Substitutions in a nanobody modelled against Pseudomonas veronii profilin

The site on this profilin from Pseudomonas veronii posed a problem of mixed chemistry. Its helices and loops placed aromatic and aliphatic side chains beside both acids and bases, so a binder had to cover nonpolar surface without stranding charges. All structures here, and all gains and losses in binding, were computational estimates rather than measurements.

Target sequence: METWQDYVEHLTSFGKVTQAAIVGLDGTIWAQSPELNISSDEISQILAGFKDDSILLAAGIHINGVKYMYRRPYENQIQFKYQETGVHIAKTTTCIIIGTYIAGMEPIHTQVEISRTQELLLEAGY

Starting nanobody: DVQLVESGGGLVQPGGSLRLSCAASGRTEGLLQTGWFRQAPGKAREFVVAIHWGGEIDDAVSLEGRFTISRDNAKNTVYLQINSLRPEDTAVYYCASKVLGRRPDGSIPLIKVYWGQGTLVTVSS

Folding the sequences together gives this model.
């Protein structure tokens, strides 16, 4: 429990990710930032999108009532963007890593931080 | 564990410069990144700049390039050079390091953020 919260702190502490979560592939939240409000329905849509993103490509996703534009830069990574804000998500063999950014942040910095964490977990067998 | 000790704070005049140090000791093999933060009176702590083990630097966009981070690998020490100091730079400055722990017995990998106790910088107007 506290170890996954340490991963959330790692992601959010250095100005590249505003809010973060680690979510098991079954939809169980292993840890999350206190202010990240992501519903079980939104988690389900994200997980389904890794399998088949035809709906996301056509319609995007709504998070807290806001429609985000969808991108898939890599097989195991997806992005949602709205104006100057967005979400980068990477999938491992056991979980997804969710990180948000807001105006004033560079999306590529968020992407790199999430990707580094993805690789760390994959190399450890997660 | 890792211990971080900041030094180099003090009273300076506007327009002056300071160099802060963050010395790391203990189990430093897993150091991934060290960053500088500051907390002014009555405000939230804010990110200033960080350096990755490989030398890549990430700085806060709003600080106008006045803050320069560097490191001395042989001493496990990271420096923050602050130039053109302004009264609004008055704050307690903290360093923090991300450290990768050894993989335990097949369980979840460890990653920890360690914080120093801070060093006060006062810029008199």
């Amino acid at each position: 429990m506290e170890t996954w919260q340490d991963y959330v702190e790692h992601l959010t502490s250095f100005g590249k990710v505003t809010q973060a979560a680690i979510v098991g592939l079954d939809g169980t939240i292993w840890a999350q930032s206190p202010e990240l409000n992501i519903s079980s329905d939104e988690i389900s849509q994200i997980l389904a999108g890794f399998k088949d993103d035809s709906i996301l490509l056509a319609a995007g996703i709504h998070i807290n009532g806001v429609k985000y534009m969808y991108r898939r830069p890599y097989e195991n990574q997806i992005q949602f963007k709205y104006q100057e804000t967005g979400v980068h998500i990477a999938k491992t063999t056991t979980c997804i890593i969710i990180g948000t950014y807001i105006a004033g942040m560079e999306p590529i910095h968020t992407q790199v931080e999430i990707s580094r964490t993805q690789e760390l977990l994959l190399e450890a067998g997660y | 564990d890792v211990q971080l000790v900041e030094s180099g704070g003090g009273l300076v005049q506007p327009g002056g410069s300071l160099r802060l140090s963050c010395a790391a000791s203990g189990r430093t093999e897993g150091l991934l990144q060290t960053g500088w933060f500051r907390q002014a009176p009555g405000k939230a702590r804010e990110f200033v700049v960080a350096i990755h083990w490989g030398g890549e630097i990430d700085d806060a966009v709003s600080l106008e390039g006045r803050f320069t981070i560097s490191r001395d690998n042989a001493k496990n020490t990271v420096y923050l050079q602050i130039n053109s100091l302004r009264p609004e730079d008055t704050a307690v400055y903290y360093c923090a390091s991300k450290v990768l722990g050894r993989r335990p017995d097949g369980s979840i990998p460890l990653i920890k953020v360690y914080w120093g106790q801070g060093t006060l910088v006062t810029v008199s107007s």

Residues were numbered sequentially along each chain, not by an antibody scheme. All substitutions were in the nanobody, and each variant was built from and compared with the running best.

In the starting design, nanobody Q33, F37, F47, A50, A96 and K98 surrounded target F14. CDR3 lay across target D6, Y7, E9 and H10 and reached L120 and A124. Nanobody E56, D58, K98 and K112 formed salt bridges with target R116, K16, E113 and D6, respectively.

Variant L100I/G106D/I108G/I111V was predicted to be strongly destabilizing for binding, and gave no reliable pose. In CDR3, L100 had packed against target L120, I108 against target T3, W4 and Y126, and I111 against target Y7 and H10. Removing the I108 side chain and reshaping the other two may have cost too much nonpolar contact.

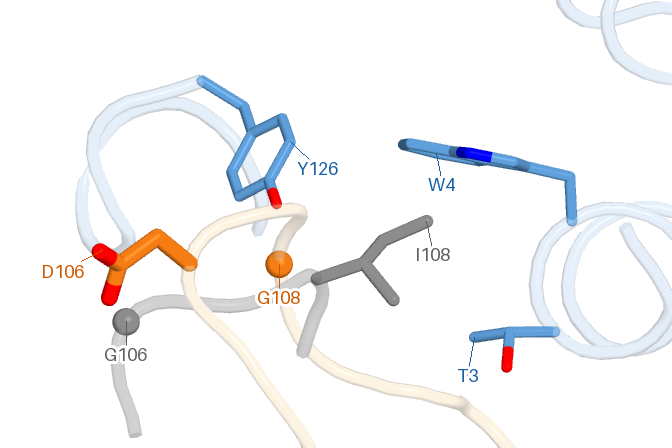
I108G and G106D overlaid on the earlier pose near target T3, W4 and Y126, with old side chains gray, new ones orange and target residues blue. Dashes in these pictures mark polar contacts in a single prediction; the description keeps to bonds found in a majority of the models.

Upon S107T/P109S/L110G/I111V, the complex was predicted to form far less readily. P109 had packed on target A124 and made a backbone hydrogen bond to target Y7, whereas S107 and L110 only grazed the surface. No dependable pose emerged, and the old contacts did not identify a cause.

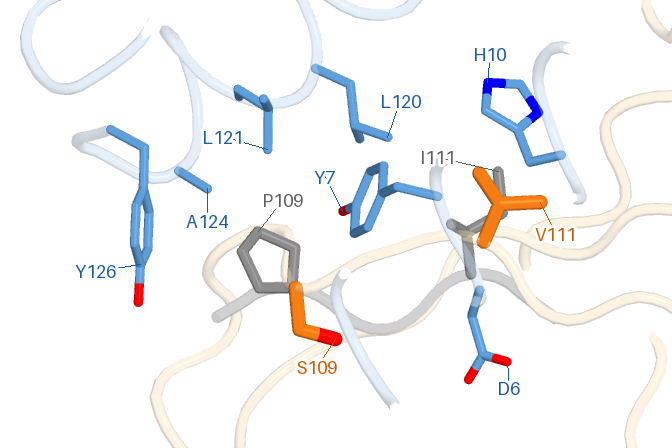
I111V and P109S overlaid on the earlier pose near target Y7, H10 and A124.

The predicted grip of L32Y/K98R tightened, and this variant became the running best. In CDR1, Y32 hydrogen-bonded to target H10, where leucine had made no steady contact. R98 kept the lysine's salt bridge to target E113, its packing on target H10 and F14 and its bond to the H10 backbone, though not its other bond to H10. Tyrosine's reach and arginine's broad charged group may have outweighed both the closeness of R98 to the like-charged target R116 and the loss of the bridge from E56.

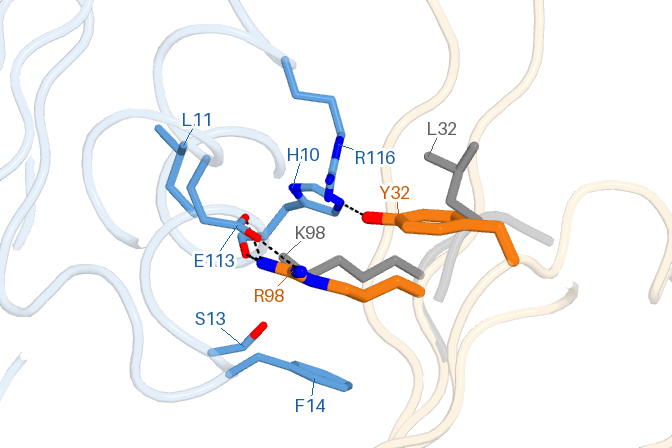
K98R and L32Y beside target H10, F14, E113 and R116.

G35V/R98H/P109G/K112L was computed to destabilize binding greatly, leaving no credible pose. Histidine is short and mostly neutral, and leucine is uncharged, so the salt bridges to target E113 and D6 were probably both forfeited. Valine also added bulk at the edge of target F14.

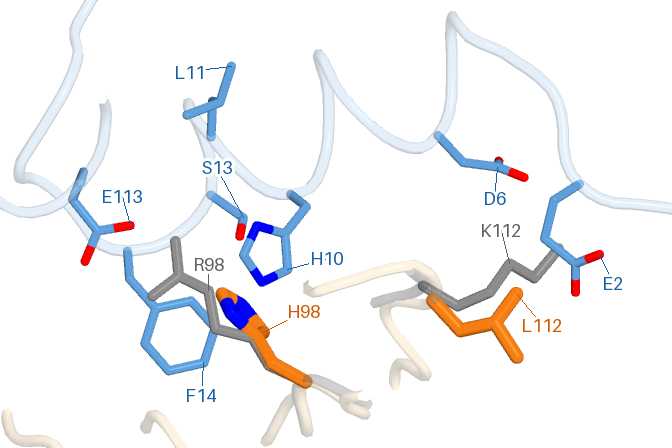
R98H and K112L overlaid on the earlier pose near target D6, H10 and E113.

With G35R/R98K/I108M, modelled complex formation was much poorer, and the pose was uncertain. Lysine at 98 had been workable in the starting design, which directed suspicion elsewhere. Arginine at 35 may have crowded target F14, or methionine may have fitted badly where I108 had packed on target E2, W4 and Y126.

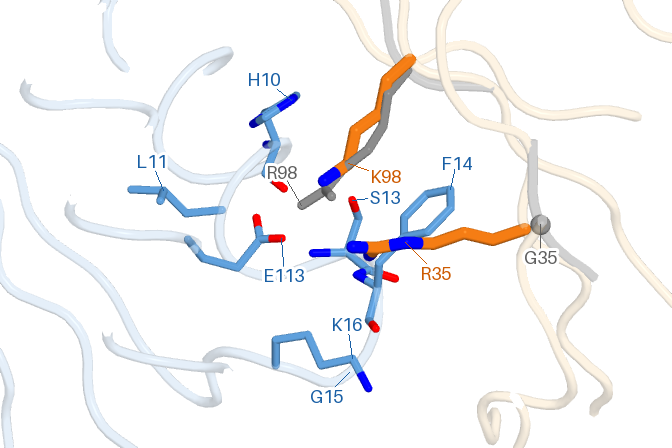
R98K and G35R overlaid on the earlier pose near target H10, F14 and E113.

The hold of Y32E/Q33E/L110G/I111V was predicted to loosen. E32 and E33 formed salt bridges with target R116 and K16, and V111 still packed on target Y7 and H10. However, the bond from Y32 to target H10 vanished, and R98 came near the like-charged target K16. Exposed ion pairs often barely repay the cost of shedding water, which may explain why the new bridges did not compensate.

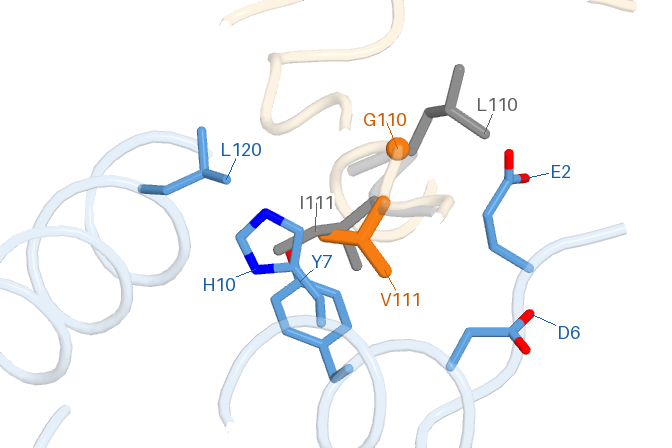
I111V and L110G beside target E2, D6, Y7 and H10.

T34S/L110Q/I111D was heavily destabilizing for predicted binding and could not be placed reliably. T34 and L110 had been peripheral, but I111 had rested on target Y7 and H10. A carboxylate on that aromatic patch, close to the acidic target D6, was the likeliest liability.

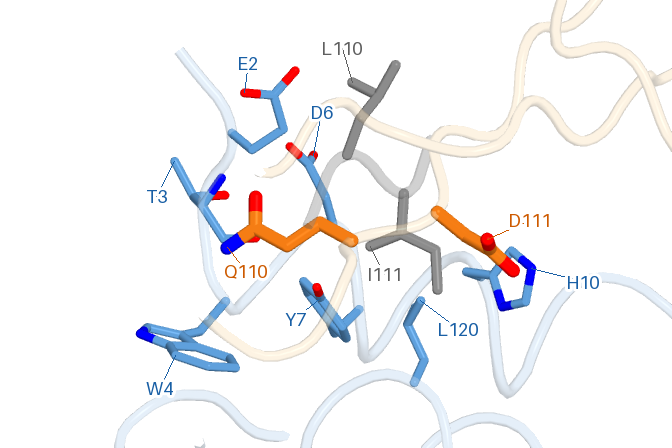
I111D and L110Q overlaid on the earlier pose near target D6, Y7 and H10.

After R98W/K112T, the complex was expected to form far less readily, and no convincing pose was found. The variant removed the positive charges that had paired with target E113 and D6. Tryptophan's ring apparently could not make up for them, and may have been too bulky beside target H10 and F14.

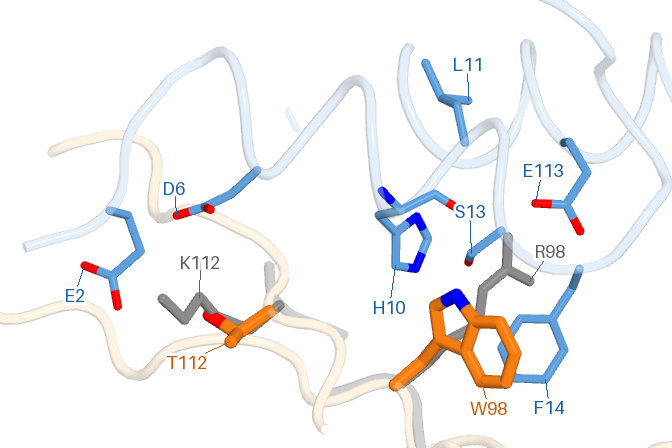
R98W and K112T overlaid on the earlier pose near target D6, F14 and E113.

The modelled grip of L110D/V113D weakened sharply, with no trustworthy pose. L110 had brushed target E2, and V113 had packed on target H10 and S13. The aspartates were plausibly repelled by this acidic stretch of the target, which included E2, D6 and E9.

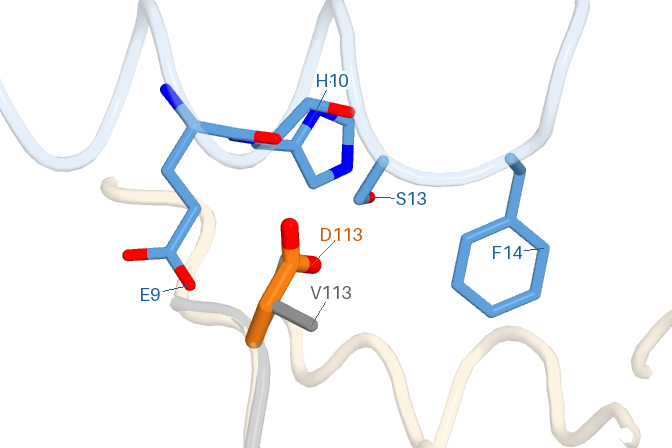
V113D overlaid on the earlier pose near target E9, H10 and S13.

T34D/G35I/A50V was predicted to be severely destabilizing for binding, and its position on the target was unresolved. A50 in CDR2 had packed on target F14, with T34 and G35 at the ring's margin. Larger branched side chains and a new charge probably spoiled the space that held the ring.

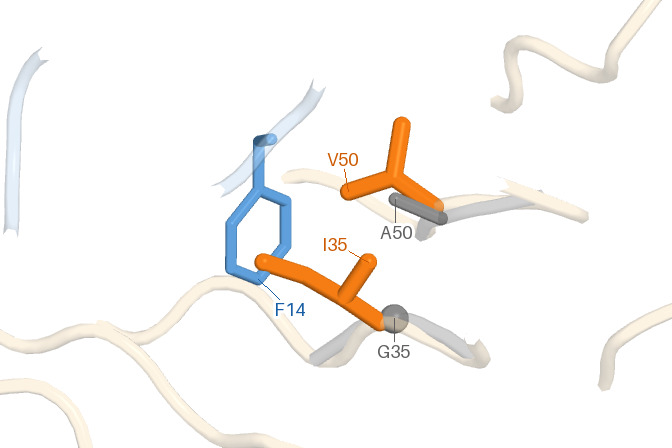
A50V and G35I overlaid on the earlier pose near target F14.

Upon G35R/R102W/S107T/I108V, computed association fell steeply and no reliable pose remained. R102 and S107 had only skimmed target E123 and Y126. The more likely causes were renewed crowding of target F14 from position 35 and the shortening of I108 against target W4 and Y126.

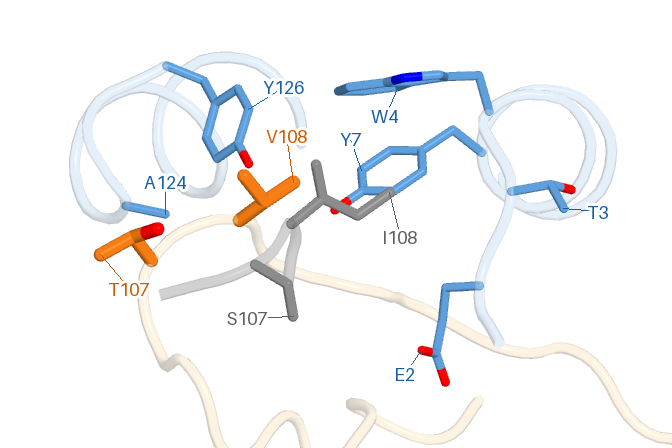
I108V and S107T overlaid on the earlier pose near target W4, A124 and Y126.

The grip of D58L/A96D/I108D was predicted to slacken greatly, again without a dependable pose. Leucine could not keep the D58 salt bridge to target K16. The aspartates put charge where A96 had met target F14 and I108 had met target W4 and Y126, and burying either would presumably have been costly.

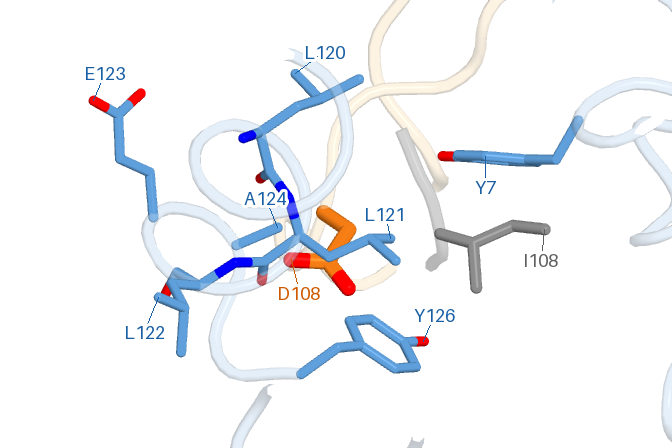
I108D overlaid on the earlier pose near target Y7, L120 and Y126.

P109E/I111V was modelled as strongly destabilizing for binding. Proline had packed on target L120 and A124 and bonded through its backbone to target Y7, whereas glutamate merely brushed target E2. V111 kept its packing and gained a backbone bond to target E2, but I108 left target W4. Exchanging nonpolar contact for an acid near another acid seemed the likelier fault.

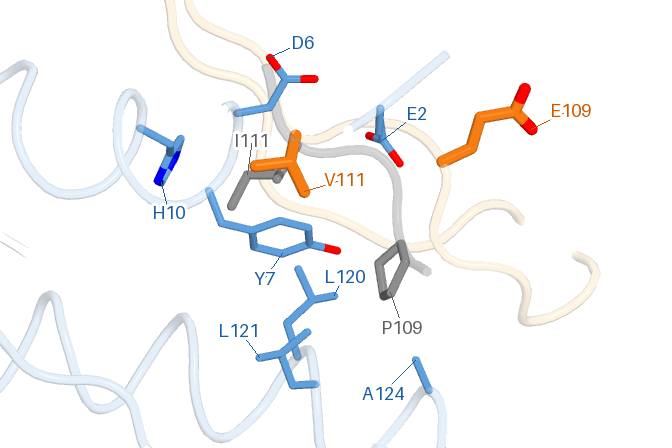
I111V and P109E beside target E2, Y7, L120 and A124.

Upon G101L/S107T/I111V, the complex was predicted to form more readily, and this variant became the running best. V111 packed on target D6 as well as Y7 and H10, while L101 made no steady contact and T107 only grazed target A124. Nanobody L100 and I108 gained packing on target L120 and L121, although P109 left target A124. CDR3 may have settled better against the helices, but no single substitution could be credited.

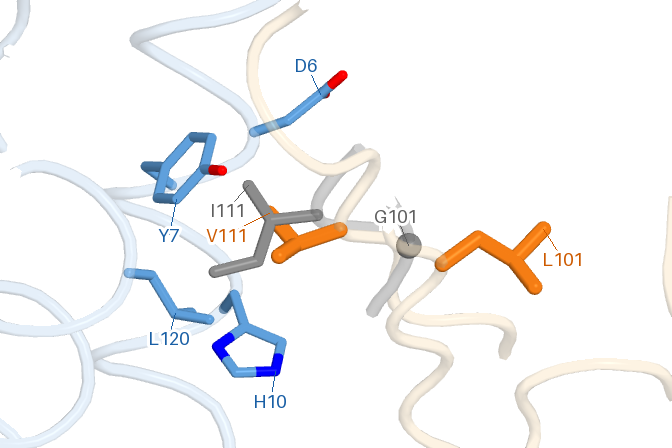
I111V and G101L with target D6, Y7, H10 and L120.

The computed hold of Q33V/V99L/V111Y/V113Y loosened drastically, and no credible pose was obtained. V111 and V113 had lain along the target helix bearing D6, Y7, E9 and H10, where tyrosines were probably too large. Q33V also altered a contact with target F14.

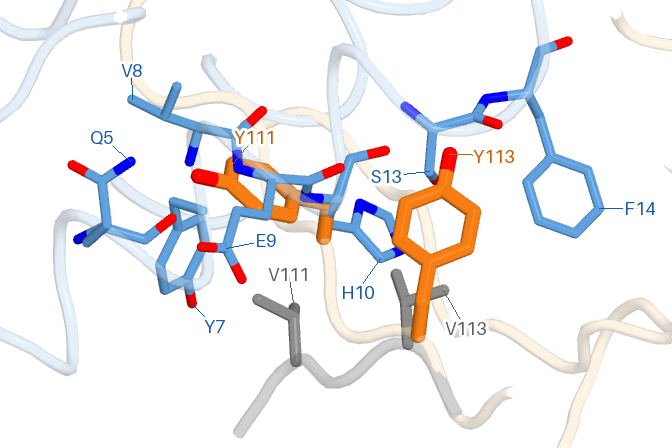
V111Y and V113Y overlaid on the earlier pose near target Y7, E9 and H10.

L31I/H52Y/P109S/L110G was predicted to stabilize binding and became the running best. Y52 hydrogen-bonded to and packed on target R116, which histidine had no longer steadily contacted; tyrosine suits arginine by offering both a ring and a hydroxyl. I31 made no steady contact, and S109 and G110 only skimmed target E2 and Y7. CDR3 shifted, with R103 bonding to the backbone of target A124 and I108 leaving target W4 and packing on E123. This design contained all of the previously unfavorable S107T/P109S/L110G/I111V, so the effect of that set evidently depended on its background.

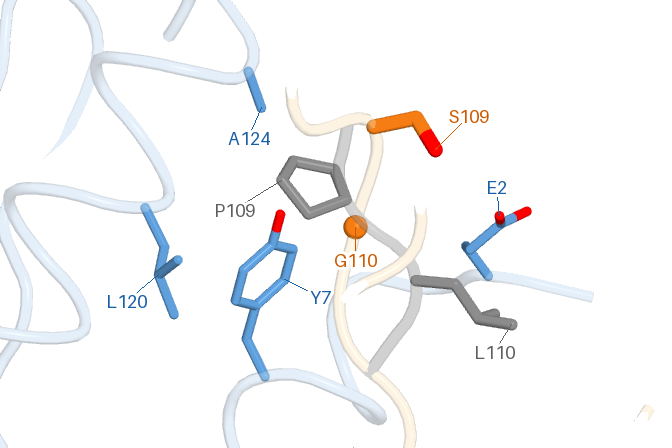
P109S and L110G beside target E2, Y7, L120 and A124.

With Y32M/I108V, the modelled complex formed much less readily. Methionine lost the tyrosine's bond to target H10 and its packing on target R116, and the salt bridge from K112 to target D6 also disappeared. V108 still packed on target E123, which pointed to position 32 without proving it responsible.

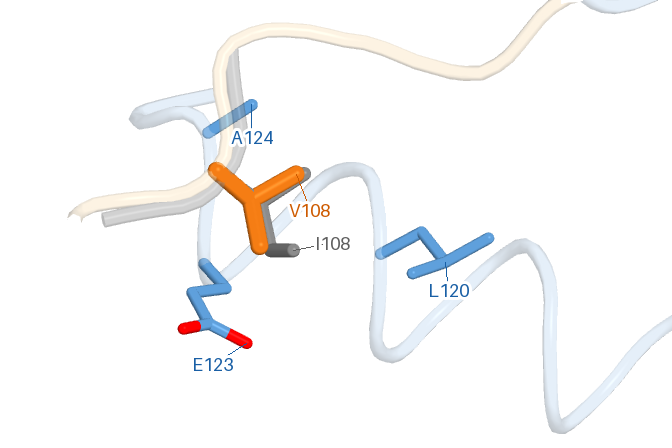
I108V beside target L120, E123 and A124.

The predicted grip of Y32F/Y52F/D58E/R103K loosened greatly. Lacking hydroxyls, F32 barely reached target H10, and F52 packed on target R116 without bonding to it. E58 paired with target R116 instead of K16, and K103 lost the bond to target A124. Aromatic rings alone appeared insufficient, although the accompanying substitutions could have shared the blame.

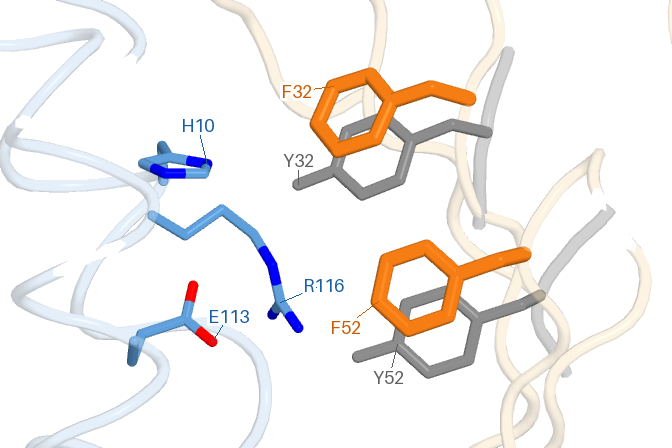
Y32F and Y52F beside target H10, E113 and R116.

The best design overall combined L32Y/K98R, G101L/S107T/I111V and L31I/H52Y/P109S/L110G. It was predicted to bind far better than the starting nanobody, with a confidently modelled interface.

Final nanobody: DVQLVESGGGLVQPGGSLRLSCAASGRTEGIYQTGWFRQAPGKAREFVVAIYWGGEIDDAVSLEGRFTISRDNAKNTVYLQINSLRPEDTAVYYCASRVLLRRPDGTISGVKVYWGQGTLVTVSS

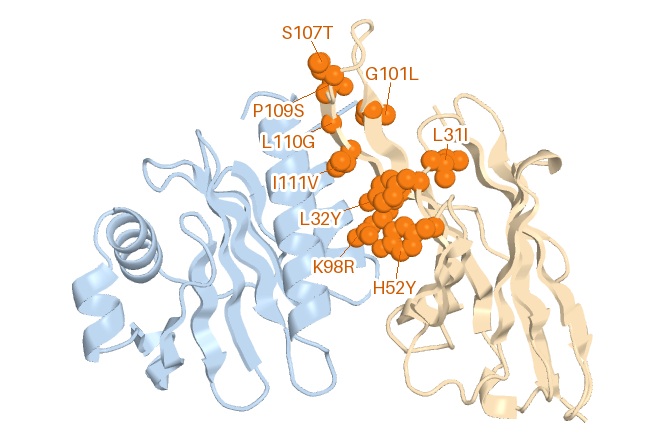
The whole final complex, with the target pale blue, the nanobody pale orange and side chains differing from the start as orange spheres.

Because substitutions always came in groups, preferences at single positions remained inferences. The predictions favored enclosing target F14 with nanobody Q33, F37 and F47 while keeping positions 35, 50 and 96 small and uncharged. They favored tyrosines at 32 and 52 for target H10 and R116, positive side chains at 98 and 112 for target E113 and D6, and aspartate at 58 for target K16. Along the target helices, they favored compact aliphatic residues at 111 and 113, with L100 and I108 retained. They disfavored bulk crowding target F14 or H10, loss of the tyrosine hydroxyls or paired charges, and new acids in CDR3 facing the target's aromatic and acidic surface.